User: The target is a bacterial transferase hexapeptide repeat protein: MTIGKGSAMAPNTSLRNGERISIGDNCHIGERCSLWAGESNGKISIGDFVSLAPNVFITASDYQFKKGLNFRQQAKRDRDVTIGNDVWIGTNVTITAGVTIGDGCIIAAGAVVTKDLSPNSIAGGVPAKKIKERV

The starting binder is a nanobody, numbered sequentially along its chain: QVQLQESGGGLVQAGGSLRLSCAASGSISSLSILGWYRQAPGKQRELVAAIQDYDFTRYANSVKGRFTISRDNAANTVYLQMNSLKPEDTAVYYCNVVNFLSATDADEYWGQGTQVTVSS

Structure prediction before any mutation:
Amino acid sequence: MTIGKGSAMAPNTSLRNGERISIGDNCHIGERCSLWAGESNGKISIGDFVSLAPNVFITASDYQFKKGLNFRQQAKRDRDVTIGNDVWIGTNVTITAGVTIGDGCIIAAGAVVTKDLSPNSIAGGVPAKKIKERV
Amino acid sequence: QVQLQESGGGLVQAGGSLRLSCAASGSISSLSILGWYRQAPGKQRELVAAIQDYDFTRYANSVKGRFTISRDNAANTVYLQMNSLKPEDTAVYYCNVVNFLSATDADEYWGQGTQVTVSS
């Protein structure tokens, strides 16, 4: 894992496949956050000036469901998660594999982000949707 | 609707202190993010400090250890205590609120700005 200058990470974070995780400068990773990169692919890339409030879960890997297989027999699907600069991610937010969050986004507590968010979005809900554009 | 009124700016000698205040009218939720941004001449506006609830704070690296953001929920006010001021801190300082009224209802508000000038 790479982590830039001025960034801080709480010691009780959960990291998986850290060689595929990058964090830029001046970030704050709150308590009990999970950053789960993929086993072969699926990078987590976080830009500069990003704040993750407590209990944020980011996964670049997800199970595929195939009929007739139990959970442990399902293949994981690894897709990159990219978070831009100047992003604020609220407490208990989940970000799923393959999502790109543009620069300047603010994500409400409890949101589940399953699709890309354009730059400067204020977003929330399950699934997360843009509520308003920053001014 | 929320309206923001900044105060506390002015001229100060290097090494001095100022306290900025931003009073908000209207309802501000505990999930809202309150912050201070600044813009110096010829530069882009940059985050100085932000706070959510009582204790989740973020500071620009250039102000860590010198500036403190705090919030008084009873007075509906956010403060920026600025100590050990440097000429490089000279800028217009803007109050910002992203108000989350619910998980899917949010608005953003900006103050008009207050000038801080730090002389050598």
């Amino acid at each position: 894992m790479t982590i830039g200058k001025g960034s801080a990470m709480a010691p009780n974070t959960s990291l998986r496949n850290g060689e595929r995780i990058s964090i830029g400068d001046n970030c704050h990773i709150g308590e009990r956050c999970s950053l789960w990169a993929g086993e072969s692919n699926g990078k987590i890339s976080i830009g500069d000036f990003v704040s993750l409030a407590p209990n944020v879960f980011i996964t670049a890997s997800d199970y595929q469901f195939k009929k007739g297989l139990n959970f442990r027999q399902q293949a994981k699907r690894d897709r990159d998660v990219t978070i831009g600069n100047d992003v604020w991610i609220g407490t208990n937010v989940t970000i799923t594999a393959g999502v790109t969050i543009g620069d300047g986004c603010i994500i409400a507590a409890g949101a589940v982000v399953t699709k890309d968010l354009s730059p400067n979005s204020i977003a929330g809900g399950v699934p997360a949707k843009k509520i308003k554009e920053r001014v | 609707q929320v309206q923001l009124q900044e105060s506390g700016g002015g001229l100060v000698q290097a090494g001095g202190s100022l306290r900025l205040s931003c009073a908000a009218s209207g309802s501000i939720s505990s999930l809202s993010i309150l912050g201070w941004y600044r813009q110096a001449p010829g530069k882009q506006r940059e985050l100085v400090a932000a706070i959510q609830d009582y204790d989740f704070t973020r500071y620009a690296n250039s102000v860590k250890g010198r500036f403190t953001i705090s919030r008084d929920n009873a007075a509906n006010t956010v403060y920026l205590q600025m100590n050990s001021l440097k000429p490089e801190d000279t800028a217009v300082y803007y109050c910002n609120v992203v108000n989350f009224l619910s998980a899917t209802d949010a608005d953003e508000y900006w103050g008009q700005g207050t000038q801080v000038t730090v002389s050598s």

All structures here, and all verdicts on whether binding rises, falls or holds, are computed rather than measured.

The first mutant is I33F, in CDR1, where I33 rests against target W88. Might it be expected to bind more poorly?

Reply: No, predicted binding is similar. F33 keeps target W88 and reaches I106, and binder N96 gains a hydrogen bond to target R134, while binder R58 loses one to the target's V87 backbone. These shifts may offset each other. The starting design remains the reference.

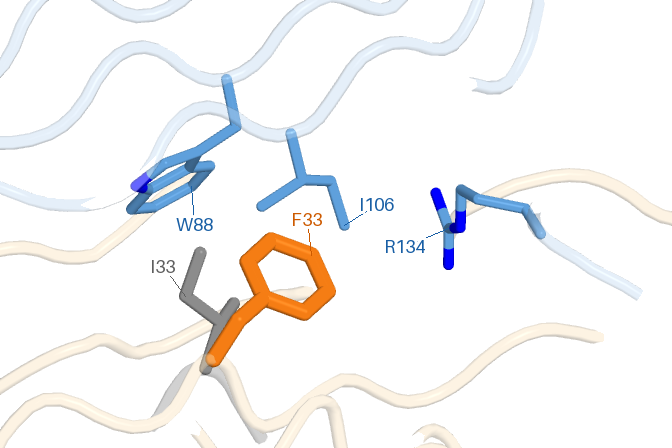
I33F near target W88, I106 and R134, with the old side chain gray, the new one orange and target residues blue. Dashes in these pictures mark polar contacts in a single prediction; only those that persist from model to model count as bonds in the text.

User: F56 in CDR2 lies against target H28, S51, L52, A53 and W88, and V98 in CDR3 against target I106 and I122. Does F56H with V98A leave predicted affinity intact?

Reply: No, it drops sharply, and the mutant cannot be placed reliably on the target. Histidine is more polar and alanine smaller, so both could weaken nonpolar packing, but their effects cannot be separated.

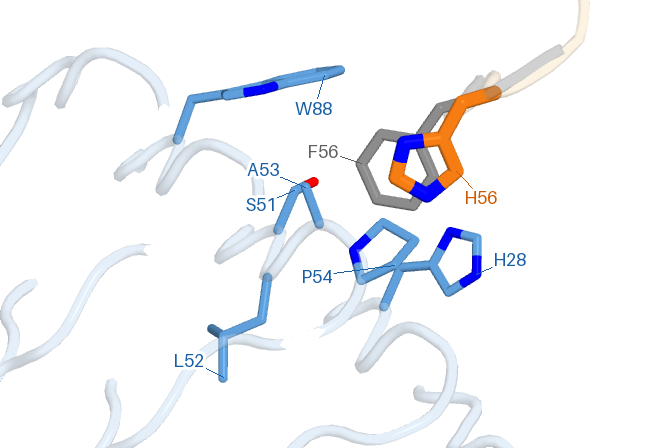
F56H, overlaid on the reference pose, near target H28, S51, L52, A53 and W88.

User: Now I33F is paired with Y54G. I33 touches target W88, while Y54 in CDR2 has no lasting contact. Does this mutant gain or lose predicted affinity?

Reply: It gains, and becomes the reference. F33 meets target W88, I106 and I107. Binder L47 picks up target W88 as F56 loses it, and binder N96 bonds to target R134. Since I33F alone is neutral, the gain seems to need Y54G. G54 makes no lasting contact either, so perhaps glycine's flexibility lets the loop settle.

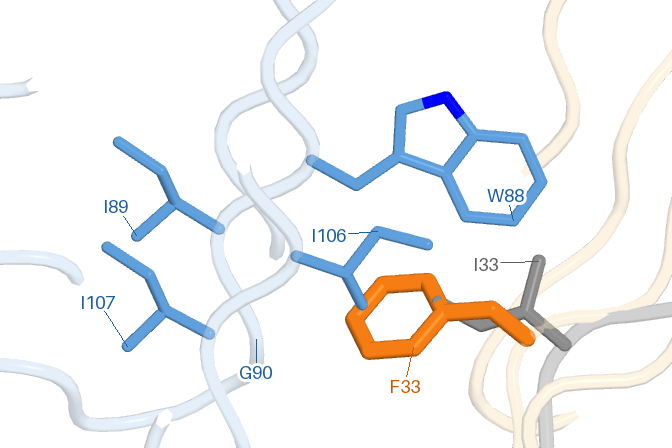
I33F beside target W88, I106 and I107.

User: Y59 in CDR2 grazes target H28, and F100 in CDR3 covers target I106, A108 and I122. What is the predicted effect of Y59Q with F100Y?

Reply: Negative, and strongly so. No dependable binding arrangement emerges. A tyrosine hydroxyl may be unwelcome on that nonpolar patch, though losing the ring at 59 could also be responsible.

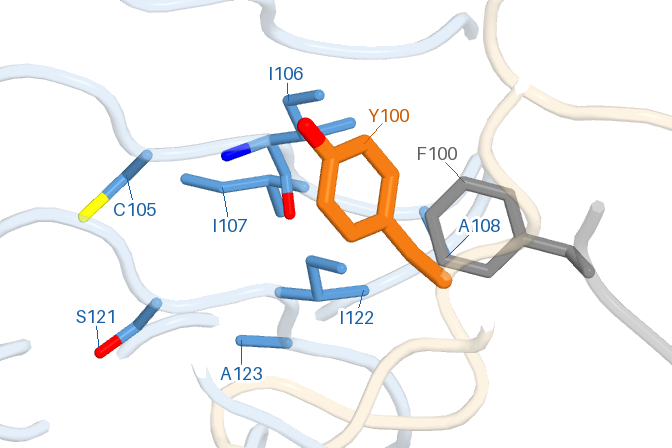
F100Y, overlaid on the reference pose, near target I106, A108 and I122.

User: Binder V98 sits against target I106 and I122. Is V98L predicted to disrupt association?

Reply: Yes, association is expected to weaken. L98 touches the same target residues, but binder N96 loses its hydrogen bond to target R134, and E108 no longer lies against that arginine. The longer side chain probably displaces its neighbours.

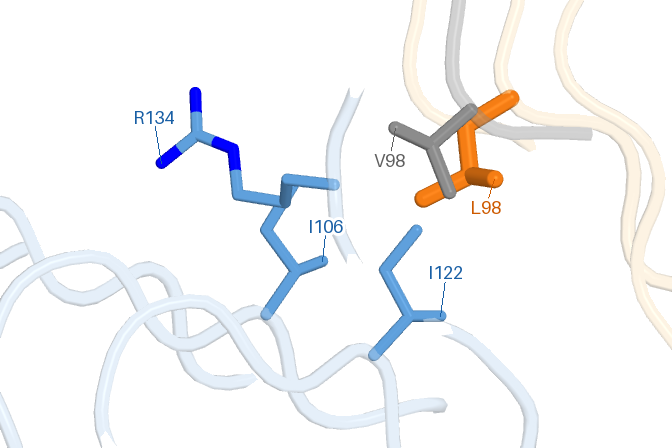
V98L with target I106, I122 and R134.

User: Binder F56 spans target H28, G30 and S51 through P54. E108 in CDR3 forms a salt bridge with target R134 and a hydrogen bond to the V135 backbone. Is F56I with E108Q tolerated without predicted loss of affinity?

Reply: No, predicted affinity is lost. I56 retains only target H28. Q108 keeps the V135 bond and adds one to the target's E133 backbone, but a neutral amide cannot form the salt bridge. Either the reduced packing or the missing charge could account for the decline.

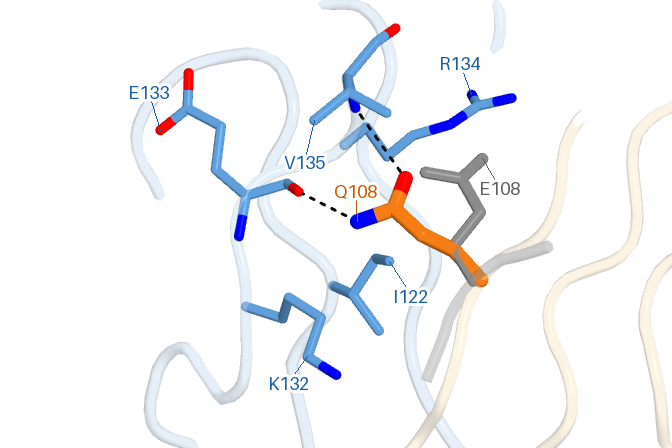
E108Q near target I122, E133, R134 and V135.

User: R58 in CDR2 forms a salt bridge with target D86, lies along F49 and hydrogen-bonds to its backbone. Might R58I be expected to bind more poorly?

Reply: Yes, poorer binding is expected. I58 leans on target H28 and S51 instead. Its side chain has neither charge nor hydrogen-bond donors, which this polar site apparently rewards.

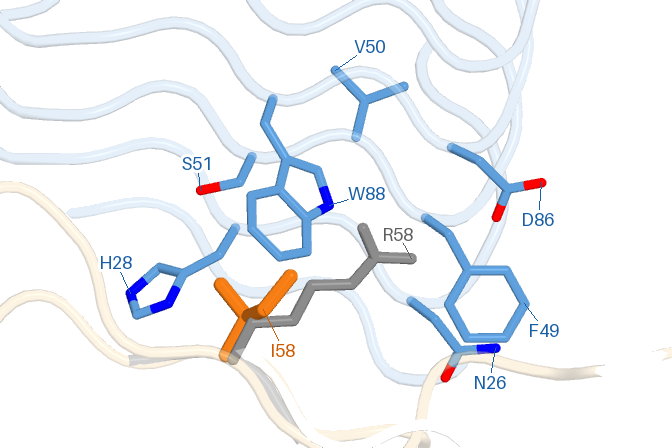
R58I among target H28, F49, S51 and D86.

User: Binder F33 contacts target W88, I106 and I107, and N96 in CDR3 hydrogen-bonds to target R134. Does F33Q with N96D leave predicted affinity intact?

Reply: No, it drops. D96 forms a salt bridge with target R134, but Q33 loses target I107 and sets a polar amide against W88 and I106. That mismatch may outweigh the new charge pair, although neither replacement is seen alone.

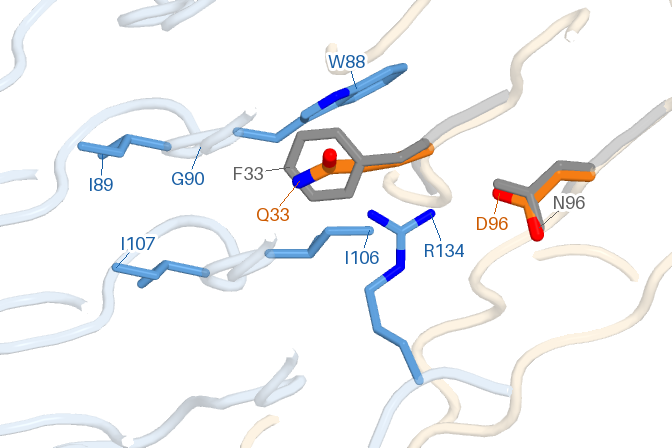
F33Q and N96D with target W88, I106, I107 and R134.

User: Binder F100 covers target I106, A108 and I122. Does F100E gain or lose predicted affinity?

Reply: It loses a great deal, and the prediction finds no trustworthy placement for the binder. Glutamate removes the ring and would bury a charge against nonpolar side chains, so this patch likely needs a hydrophobic partner.

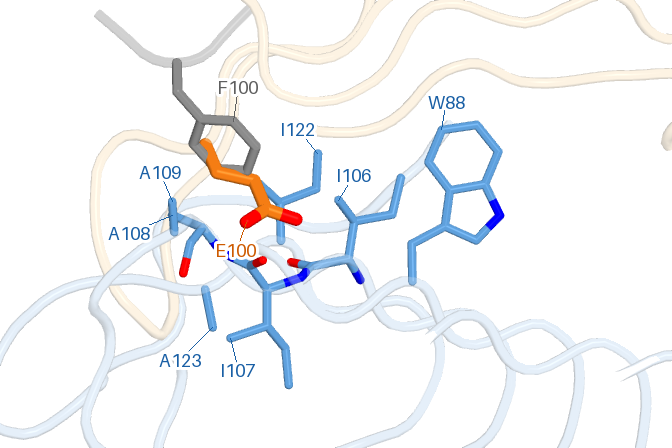
F100E, overlaid on the reference pose, near target I106, A108 and I122.

User: L31 in CDR1 only brushes target A109. What is the predicted effect of L31I?

Reply: Neutral. I31 has no persistent target contact, and a backbone hydrogen bond between binder T57 and target H28 disappears at no evident cost. Position 31 seems peripheral, and the reference keeps leucine.

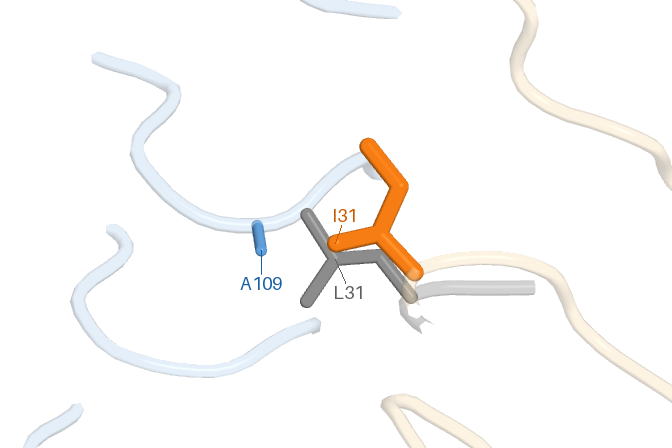
L31I beside target A109.

User: Binder F33 rests on target W88, I106 and I107, while D53 in CDR2 lightly touches target T91. Is F33Y with D53E predicted to disrupt association?

Reply: Yes, modelled association is weaker. Y33 keeps target W88 and I106 but loses I107, and E53 finds no stable partner. The added hydroxyl may suit the nonpolar surface poorly, or the longer acid may fit less well near target T91.

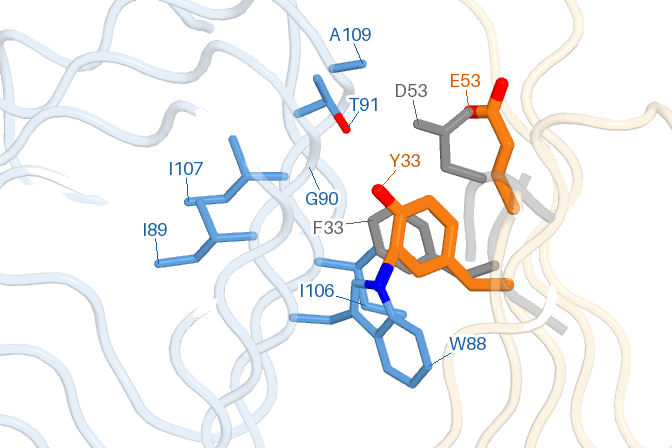
F33Y and D53E near target W88, T91, I106 and I107.

User: The binder's A106, in CDR3, nestles against target I131. Is A106T tolerated without predicted loss of affinity?

Reply: No, the predicted loss is large. T106 contacts target I122 instead, and hydrogen bonds vanish from binder N96 to target R134 and from binder K64 to the target's G6 backbone. A branched side chain may be too bulky here, nudging the binder out of place.

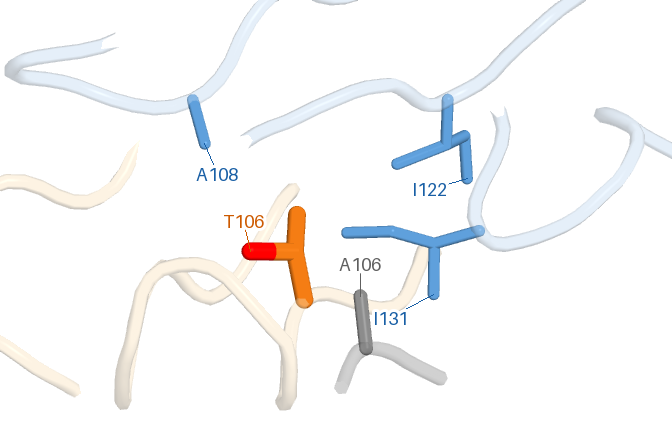
A106T with target A108, I122 and I131.

User: Q52 in CDR2 makes only glancing contact with target S51, L52, A53, W88 and I89. Might Q52F be expected to bind more poorly?

Reply: No, it should bind better, and it becomes the reference. F52 settles against target W88, I89, G90 and I106, probably filling a largely nonpolar space that glutamine only skims. Nearby, binder L47 reaches target F49, and binder R58 trades its bond to the F49 backbone for bonds to target S51 and the N26 backbone.

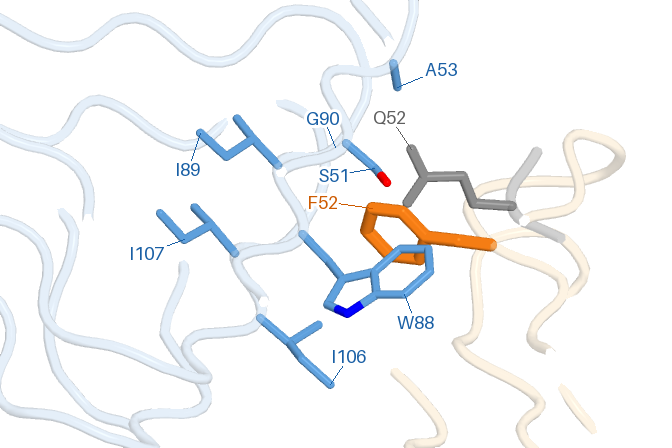
Q52F against target W88, I89, G90 and I106.

User: T104 in CDR3 skims target G124, G125 and I131. Does T104V leave predicted affinity intact?

Reply: No, it falls steeply. V104 skims the same residues, and the only contact lost is between binder L47 and target F49, so the contacts do not explain the drop. The threonine hydroxyl might help hold the loop's shape.

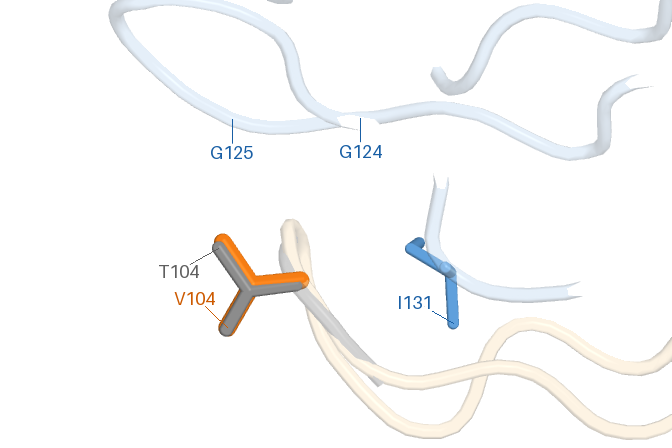
T104V near target G124, G125 and I131.

User: In the current reference, binder F56 touches target H28 and S51. Does F56M gain or lose predicted affinity?

Reply: It gains, and is carried forward as the reference. M56 keeps those contacts and adds target L52, A53 and W88. Binder R58 recovers its salt bridge to target D86 and its bonds to the F49 and V87 backbones, while binder L47 lets go of target F49 and W88. A long, flexible, unbranched side chain plausibly fits beside F52 better than another rigid ring.

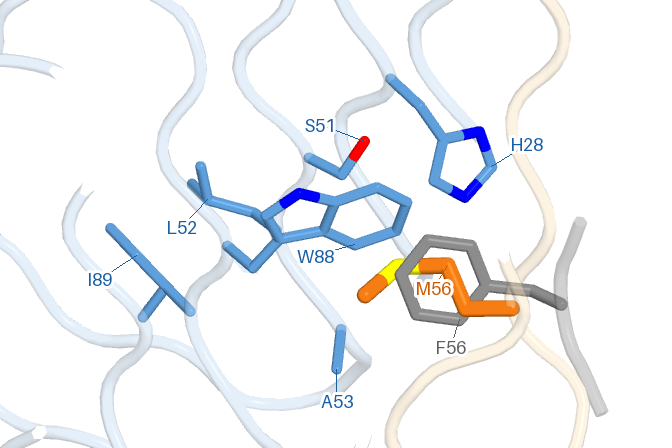
F56M with target H28, S51, L52, A53 and W88.

User: Binder M56 spans that stretch from target H28 to W88. Binder R58 pairs with target D86, lies against F49 and W88, and hydrogen-bonds to S51 and the F49 and V87 backbones. What is predicted for M56S with R58S?

Reply: Negative, by a wide margin. The binder shifts on the target, with S56 just grazing target P54 and S58 touching only W88. Serine seems too short to supply either the packing or the polar network, though each replacement's share is unknown.

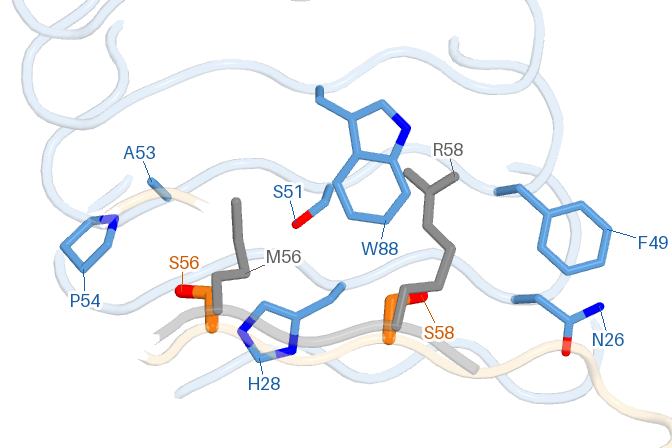
M56S and R58S near target H28, F49, S51, P54 and W88.

User: T57 in CDR2 has no lasting contact with the target. Is T57I predicted to disrupt association?

Reply: No, predicted association is essentially unaffected, and the reference keeps threonine. I57 also stays clear of the target. Binder R58 gives up target D86 and the F49 and V87 backbone bonds for H28 and the N26 backbone, suggesting that this arginine has alternative ways to engage.

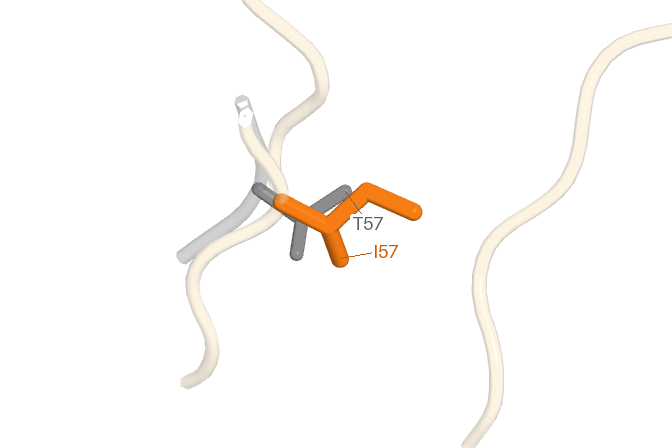
T57I, with no target residue close enough to be drawn.

User: Binder N96 hydrogen-bonds to target R134. Is N96R tolerated without predicted loss of affinity?

Reply: No, predicted affinity suffers badly. R96 brings a positive charge up against target R134. The salt bridges from binder E108 to target R134 and from binder D107 to target K132 both disappear, as does the bond from binder R45 to the target's V135 backbone. Repulsion and crowding probably unsettle this whole region.

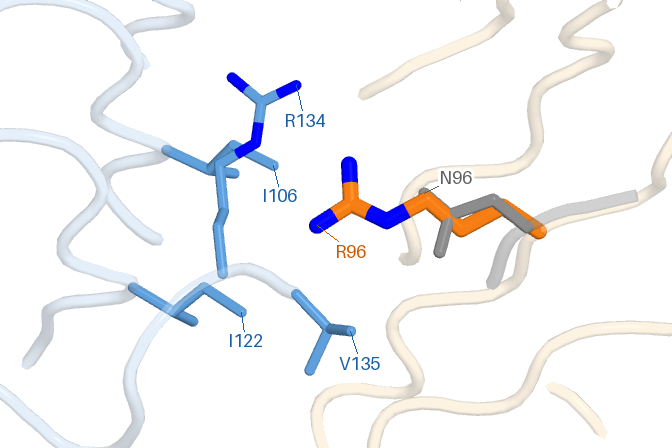
N96R near target I122, R134 and V135.

User: Which design comes out best, and what does this target want from a binder?

Reply: The best carries I33F, Q52F, Y54G and F56M. It is predicted to bind far better than the starting design, with a confidently modelled interface.

Its sequence is: QVQLQESGGGLVQAGGSLRLSCAASGSISSLSFLGWYRQAPGKQRELVAAIFDGDMTRYANSVKGRFTISRDNAANTVYLQMNSLKPEDTAVYYCNVVNFLSATDADEYWGQGTQVTVSS

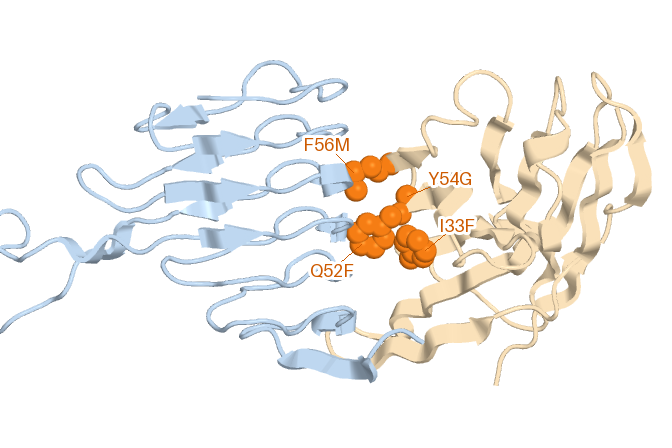
The whole final complex, with the target pale blue, the binder pale orange and side chains that differ from the start as orange spheres.

The predictions favor hydrophobic cover for the target's strands. Binder F33 and F52 share target W88 and I106, M56 fits among target H28, S51, L52, A53 and W88, and F100 covers target I106, A108 and I122. Size matters too: valine at binder 98 does better than leucine, and alanine at binder 106 much better than threonine.

Around that core, they favor complementary polar groups: binder R58 for target D86, S51 and nearby backbone, N96 and E108 for target R134, and D107 for target K132. Threonine at binder 104 is worth keeping, as is glycine at 54 alongside F33, though contacts explain neither. Binder positions 31 and 57 accept isoleucine without benefit.

The predictions argue against an acid at binder 100, a positive charge facing target R134, removing the arginine at 58, and extra bulk at 98 or 106. More polar replacements at 33 and 56 also look unpromising, although that evidence comes only from paired changes.